# Editing a minibinder against a DUF402 protein

The target is a DUF402 domain-containing protein from Chloroflexota.

Target sequence: MITVVKQNPLGEAKVQYQGEIVERTSHKVIIQAYWSRTTKNLGYTSFEPGDRFIEYYYSNRWFNIFDIASTDGERKGWYCNIAEPAVIFDNRIEQVDLLLDVWVTPKGETLILDEDE

Starting binder, 83 residues: LTKIIKKFLKYQSPIIKKFIRGIANDGKEPDDEDDEEYQEFQKEFLKEAKKRYKKKKKKKGDDDDDDFFFFALDDDDDYFFFR

Here is the predicted structure of the unmutated complex.
Amino acid sequence: MITVVKQNPLGEAKVQYQGEIVERTSHKVIIQAYWSRTTKNLGYTSFEPGDRFIEYYYSNRWFNIFDIASTDGERKGWYCNIAEPAVIFDNRIEQVDLLLDVWVTPKGETLILDEDE
Amino acid sequence: LTKIIKKFLKYQSPIIKKFIRGIANDGKEPDDEDDEEYQEFQKEFLKEAKKRYKKKKKKKGDDDDDDFFFFALDDDDDYFFFR
């Protein structure tokens, strides 16, 4: 288990959660987590209870990638958060979110997700 | 913010797509990058993102845009930044 701490652009910790480490290398940690809340409809996709999130954190890249699939294994797409490189500790990942995200469909179509200020 | 971010994403988007293709196929990410100009844009982007976030927070008196929250360990909060 590892704790993920998401920070705003001022470096303030806003949210944390735990995930299971799937793989760890010198510059990458892959974790597995599950959507545990009620259904969240984003328009371009929805997250339902039990959806599997395989999250790729990199200490040398300015993004992360969440590979998201339903409980039956059907891939929903990839959610890519533009962020400072992750700071990876033994039991903790810290990362500053830069407020911009990209959705990639299974077909490879990209959607840039602008925040509504 | 839109102009600088779109330019940054134009450089980032091909890299992100390469990583996703690797992940989708066998989990193999690309191991080769020649991206010196892209690194300079990363620094500029970070500075601009921080400035715009501070301006937004100052203008609104911190309106508490909860878009930053992810779902909590305790079941009823957002732990992922999803927009």

Every structure and outcome here comes from a model's prediction, and none from an experiment.

## F68->V

The binder's F68 lies in a loop and grazes the target's K14 and V15. How is binding affected by F68->V?

In the prediction, it isn't, really. Valine still brushes K14, and the binder's K50 picks up the target's P9. The ring probably buries too little surface to be missed. The starting design remains the current lead.

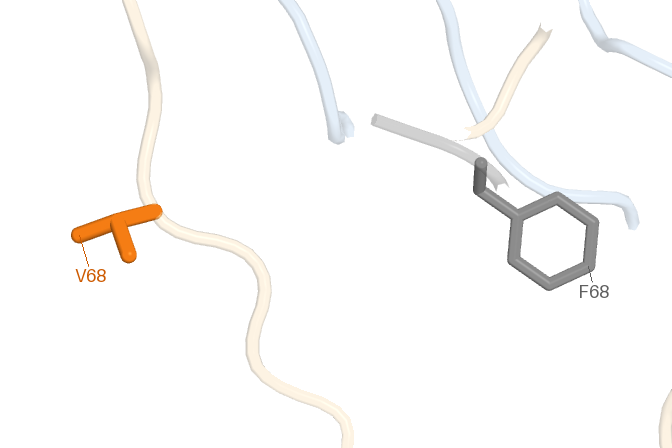
F68->V, with the old binder laid onto the new pose and no target residue near enough to draw; in close-ups the old side chain is gray, the new one orange and target residues blue. Here and below, any dashes link polar atoms that lie close in one sampled model; a bond that most other predictions lack is treated as absent in the text.

## K17->R/K56->R

The binder's K17, in helix 1, rests on the target's T110. Its K56, in helix 2, forms a salt bridge with the target's E115 and lies against E117. What is the impact of K17->R/K56->R?

Predicted binding strength is about the same. Neither arginine can be placed reliably, so their contacts are unknown. Both edits preserve a long, positive side chain, which may explain the tie. Neither is kept.

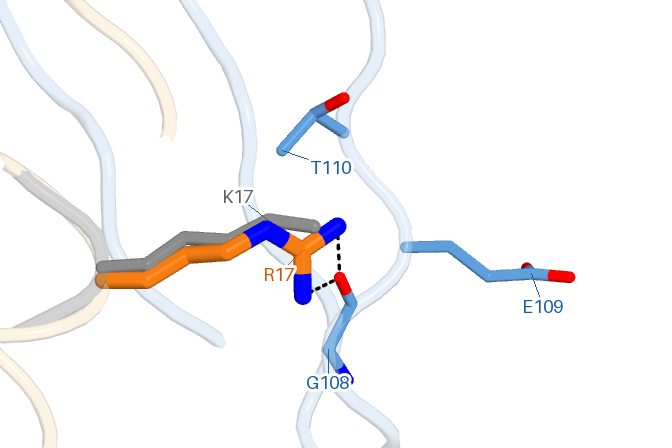
K17->R beside the target's G108, E109 and T110.

## F19->Y

In helix 1, the binder's F19 sits against the target's Y58, R61 and F63. What would you expect from F19->Y?

Expect stronger binding. Tyrosine keeps those neighbors, reaches the target's I65 and hydrogen-bonds to R61, while the binder's Q12 settles against F63. This patch mixes oily and polar groups, so a ring with a hydroxyl plausibly serves both. The design becomes the current lead.

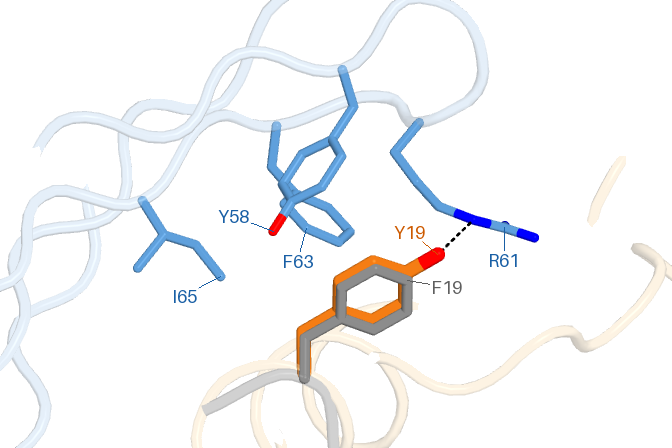
F19->Y among the target's Y58, R61, F63 and I65.

## K56->N

In the current lead, the binder's K56 pairs with the target's D116. Does K56->N leave affinity intact?

No, predicted affinity drops, and the asparagine's position is uncertain. The target's E115, D116 and E117 form an acidic stretch that a short, neutral amide cannot salt-bridge. A need for positive charge would also fit the earlier tie with arginine here. The lysine stays.

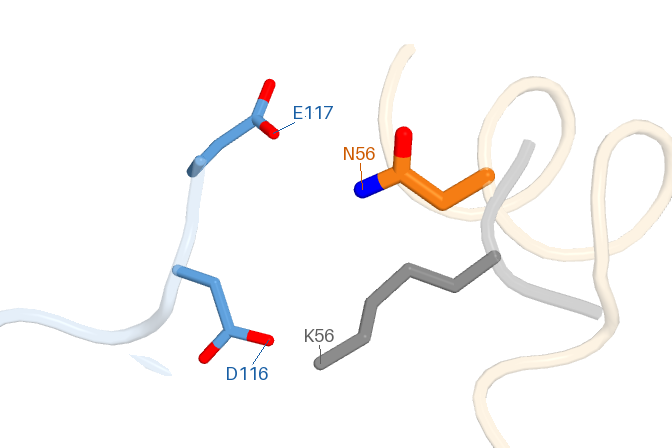
K56->N near the target's D116 and E117.

## I23->R

The binder's I23, in helix 1, nestles against the target's Y56 and I65. Does I23->R help, hurt or make no difference?

It hurts predicted binding. The arginine has no dependable placement, but a long, charged side chain is plausibly a poor substitute for a compact one on this hydrophobic surface. The edit is dropped.

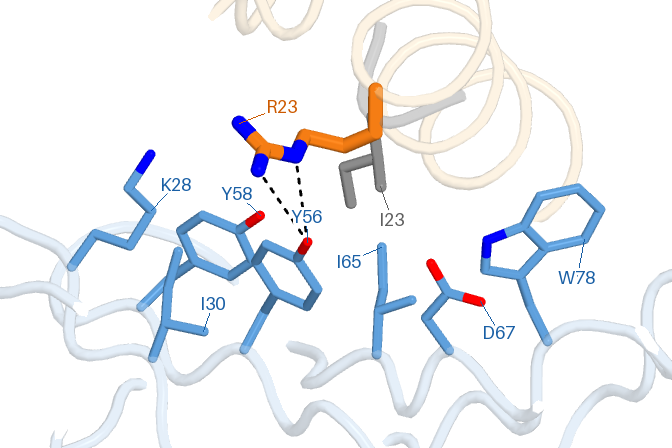
I23->R with nearby target residues, including Y56, I65 and D67.

## I23->W

Take the same binder isoleucine, lying against the target's Y56 and I65. How is binding affected by I23->W?

Very negatively, in the prediction. The new contacts cannot be read with confidence. Tryptophan is uncharged and largely hydrophobic, so charge alone cannot explain both losses here, and limited room seems a likelier common cause. I23 stays.

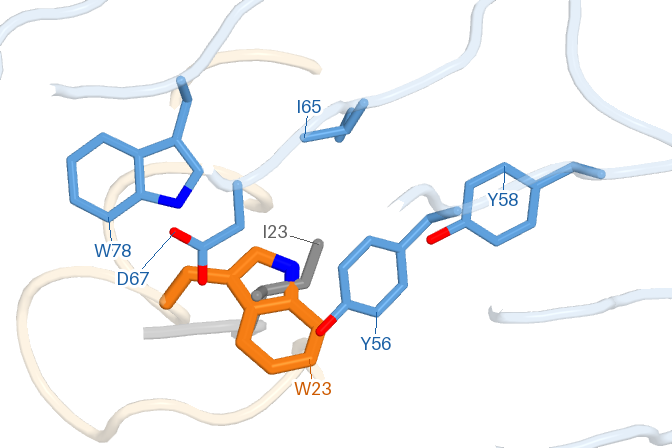
I23->W near the target's Y56, Y58, I65 and W78.

## F69->L

The binder's loop residue F69 makes glancing contact with the target's K14. What does F69->L do to binding strength?

Predicted binding strength decreases. Leucine skims the target's V15 instead. Elsewhere, the binder's Q12 and L46 lose the target's F63 and L98 respectively, while its E29 and F68 gain packing with K28 and L99. The faint contact at position 69 does not explain the loss, though these distant changes might. The current lead is unchanged.

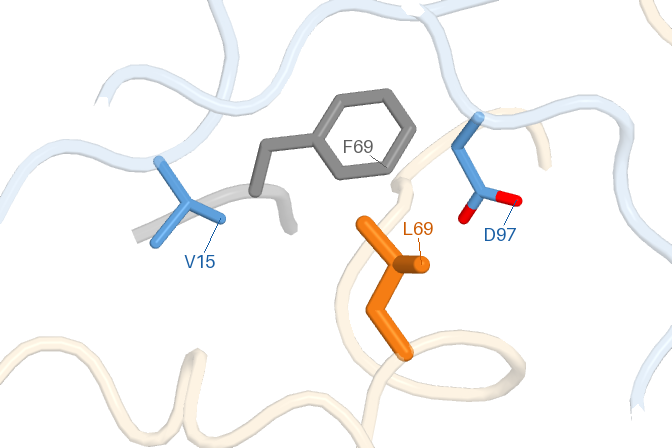
F69->L near the target's V15 and D97, with the old binder laid onto the new pose.

## Q42->F/F70->L

The binder's Q42, in helix 2, leans on the target's W62, and its loop residue F70 brushes V15. What would you expect from Q42->F/F70->L?

Expect weaker binding. Each new side chain keeps the same partner. The binder's K50 gains the target's P9, but its A49 slips off L98. These contacts offer no clear cause, and neither edit can be blamed alone. Both are set aside.

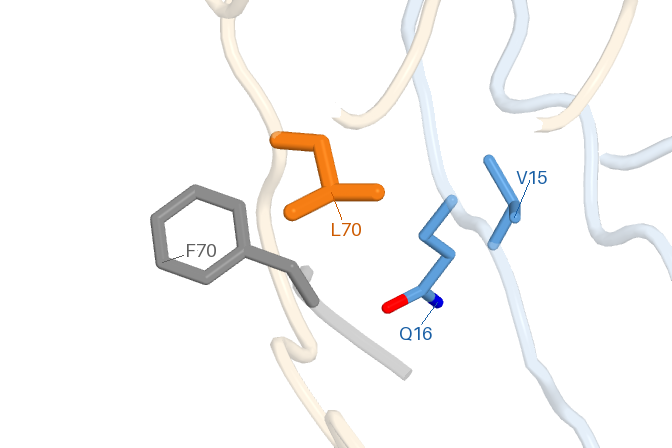
F70->L near the target's V15 and Q16, with the old binder laid onto the new pose.

## E29->F

From a loop, the binder's E29 forms a salt bridge with the target's K28 and both hydrogen-bonds to and rests on Y58. Does affinity survive E29->F?

No, predicted affinity drops sharply. Where the ring goes is unclear, but phenylalanine can neither pair with lysine's charge nor replace the hydrogen bond to tyrosine. Losing that polar anchor is the likely cost, and E29 is retained.

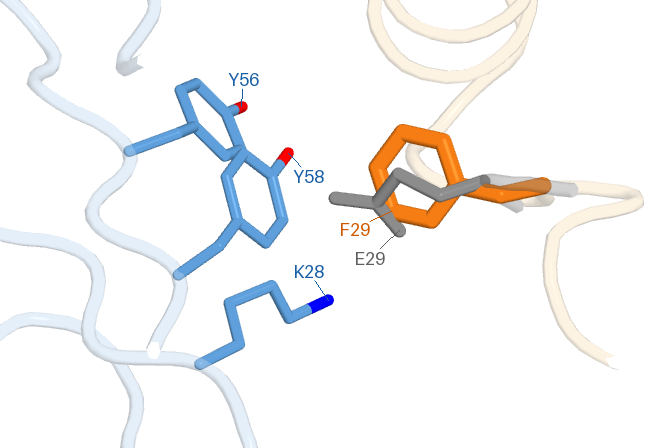
E29->F beside the target's K28, Y56 and Y58.

## K50->E/F81->R

The binder's K50, in helix 2, lightly touches the target's P9. Its loop residue F81 lies against the target's K6 and V15 and makes a backbone hydrogen bond to the target's Y79. Is K50->E/F81->R helpful, harmful or neutral?

Harmful, by the prediction, with neither new residue placed reliably. Arginine could be unwelcome beside the positive K6, or the charge reversal at position 50 could be responsible. The pair cannot be untangled, and neither edit is kept.

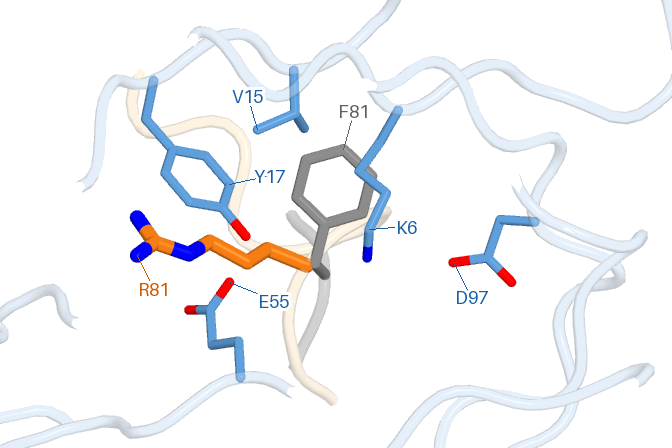
F81->R near the target's K6, V15, Y17, E55 and D97.

## A49->W/Y53->N

In helix 2, the binder's A49 touches the target's L98, while its Y53 hydrogen-bonds to N8 and lies across N8, P9, L10 and L99. How is binding affected by A49->W/Y53->N?

Negatively, in the prediction, and the binder shifts on the target. Tryptophan still meets L98, but asparagine merely grazes P9. The binder's F45, K54 and K57 lose the target's L100, L10 and E12 respectively, while new contacts form with the target's R61 and K14. Giving up the tyrosine's broad footprint is a plausible cause, though the tryptophan's bulk may contribute. The current lead stands.

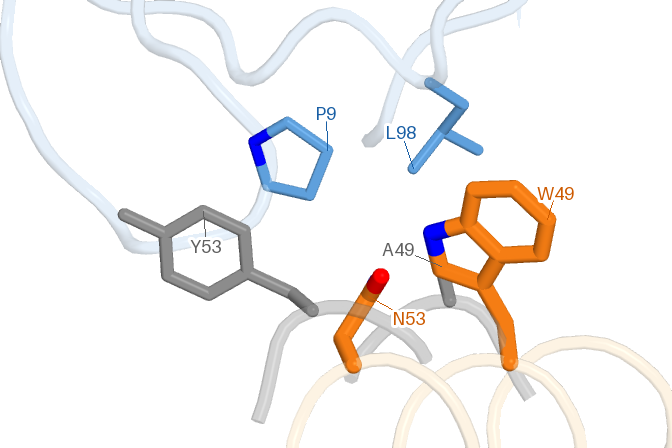
A49->W/Y53->N near the target's P9 and L98, with the old binder laid onto the new pose.

## I23->Y

Return to the binder's I23 and its target partners, Y56 and I65. What is the impact of I23->Y?

Predicted binding strength decreases, and the tyrosine's contacts are uncertain. Arginine, tryptophan and tyrosine differ in chemistry, but all are larger than isoleucine, which suggests a site with little spare room. Isoleucine stays.

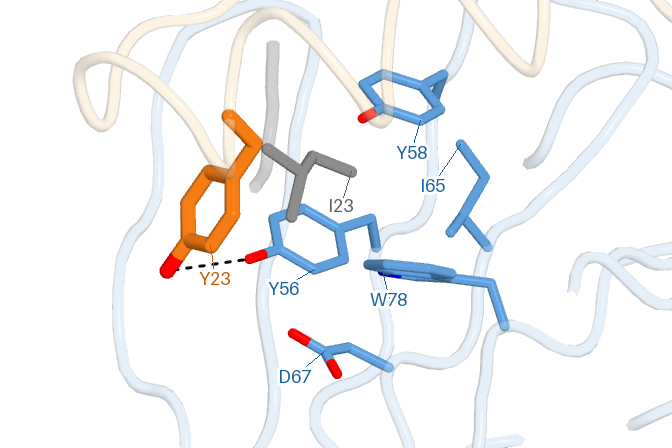
I23->Y near the target's Y56, Y58, I65 and W78.

## A49->M

The binder's A49 presents its methyl group to the target's L98. What would you expect from A49->M?

Expect much stronger binding. Methionine contacts both L98 and L99, and the binder's K50 gains the target's P9. A flexible, unbranched hydrophobic chain can probably fill space that alanine leaves empty along these leucines. The rigid tryptophan may have fitted less well, but it came with Y53->N, which clouds the comparison. This design becomes the current lead, carrying F19->Y and A49->M.

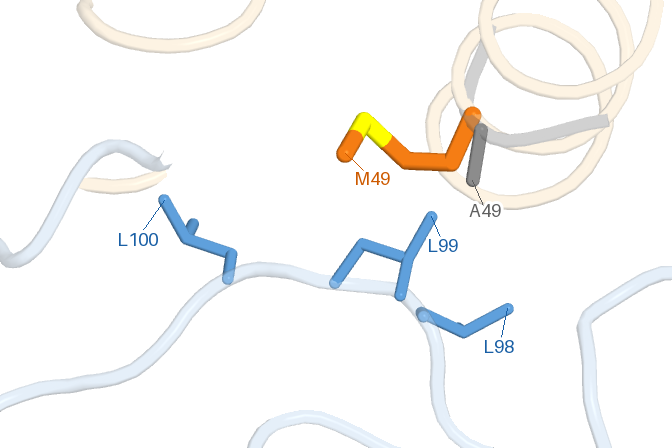
A49->M beside the target's L98, L99 and L100.

## S13->E/D32->V

The binder's S13, in helix 1, has no consistent target partner, and its loop residue D32 grazes the target's R61. Does S13->E/D32->V leave affinity as it was?

No, predicted affinity actually increases. Glutamate lies against the target's T110 and hydrogen-bonds to it, while valine still just skims R61. The binder's E29 and Y79 gain packing with the target's K28 and V15 respectively, and its I23 and F80 lose I65 and V15. Glutamate's longer reach is an appealing explanation, but neither edit is tested alone. Both join the current lead.

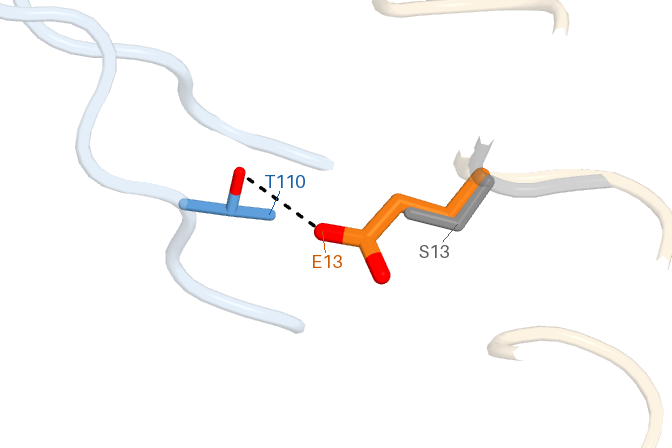
S13->E beside the target's T110.

## Y79->N

The binder's own Y79, in a loop, now rests on the target's V15. Does Y79->N help, hurt or make no difference?

It makes little predicted difference. Asparagine keeps a faint contact with V15, and the binder's K56 gains a salt bridge with the target's D116. The ring's packing may be worth little, or the new bridge may offset its loss. The tyrosine stays.

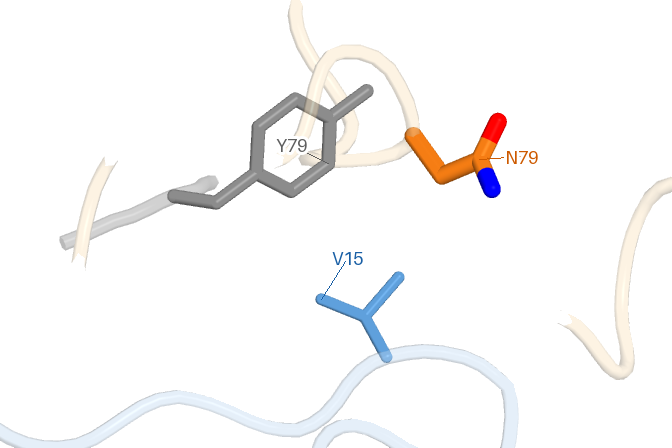
The binder's Y79->N near the target's V15, with the old binder laid onto the new pose.

## L46->A

In helix 2, the binder's L46 fits against the target's W62, E84 and L98. How is binding affected by L46->A?

Very negatively, according to the prediction. Alanine keeps L98 but cannot reach W62 or E84. The binder's K17 and V32 gain the target's T110 and R61 respectively, without making up the loss. Trimming the leucine probably leaves a gap in a well-packed part of the interface. L46 is retained.

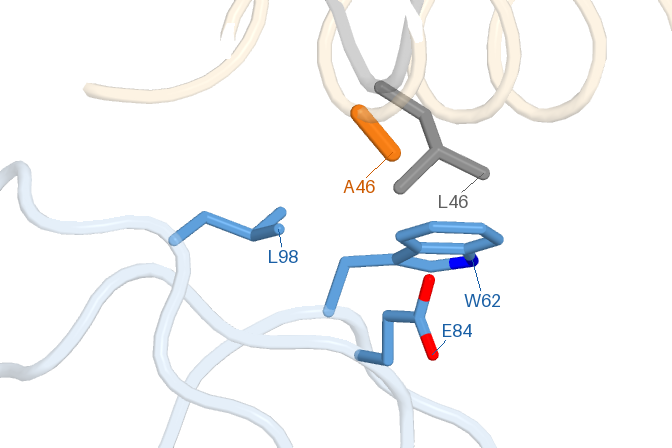
L46->A among the target's W62, E84 and L98.

## D34->Q

The binder's loop residue D34 forms a salt bridge with the target's R61. What does D34->Q do to binding strength?

Predicted binding strength falls steeply. Glutamine hydrogen-bonds to the backbone of the target's N60 instead, and the whole binder shifts. Its F8, K17 and Y19 gain contacts with the target's W62, T110 and R61 respectively, but I5 loses the target's L100, and F8 loses L100 and V102. The salt bridge may help hold helix 1 in position over that hydrophobic strand. The edit is dropped.

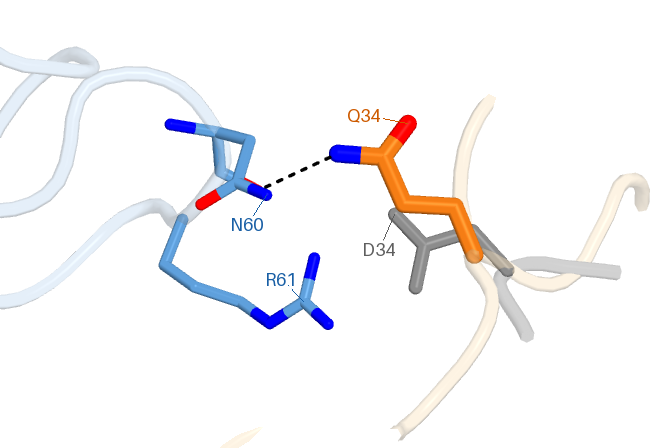
D34->Q beside the target's N60 and R61.

## The final design and what the target favors

The best design carries S13->E/F19->Y/D32->V/A49->M. It is predicted to bind far better than the starting design, and its interface is modelled with confidence.

Final binder: LTKIIKKFLKYQEPIIKKYIRGIANDGKEPDVEDDEEYQEFQKEFLKEMKKRYKKKKKKKGDDDDDDFFFFALDDDDDYFFFR

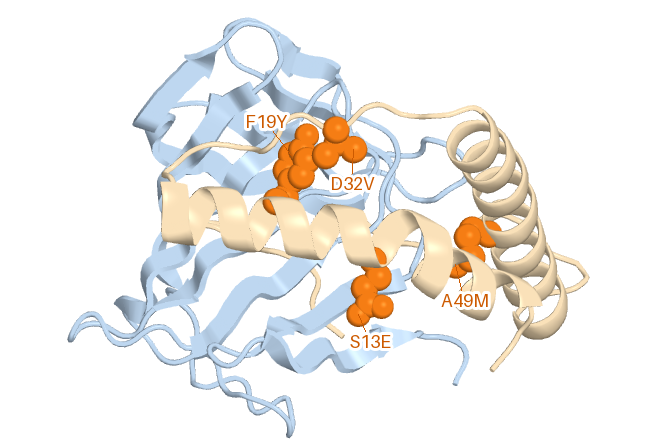
The whole final complex, with the target pale blue, the binder pale orange and the side chains that differ from the start as orange spheres.

The predictions favor hydrophobic side chains of well-matched size along both helices. In helix 2, that means leucine at 46 against the target's W62 and L98, and methionine at 49 beside L98. Tyrosine at 53, across the target's N8, P9 and L10, also looks worth keeping, although it is never edited alone. In helix 1, they favor tyrosine at 19 near the target's R61 and F63, and a compact isoleucine at 23 by Y56. The binder's F8, I16, I20, F45 and F82 also sit in hydrophobic patches, but no edit tests them.

Around this packing, the predictions favor complementary charges: binder E29 for the target's K28, binder D34 for R61, and a positive residue at 56 for the acidic E115 and D116. Glutamate at 13 reaches the target's T110, though it shares its credit with D32->V.

The binder's positions 68 and 79 tolerate smaller residues, but a light contact is no guarantee of freedom, as F69->L shows. The predictions argue against enlarging position 23, shrinking 46 to alanine, or removing the charges at 29, 34 and 56.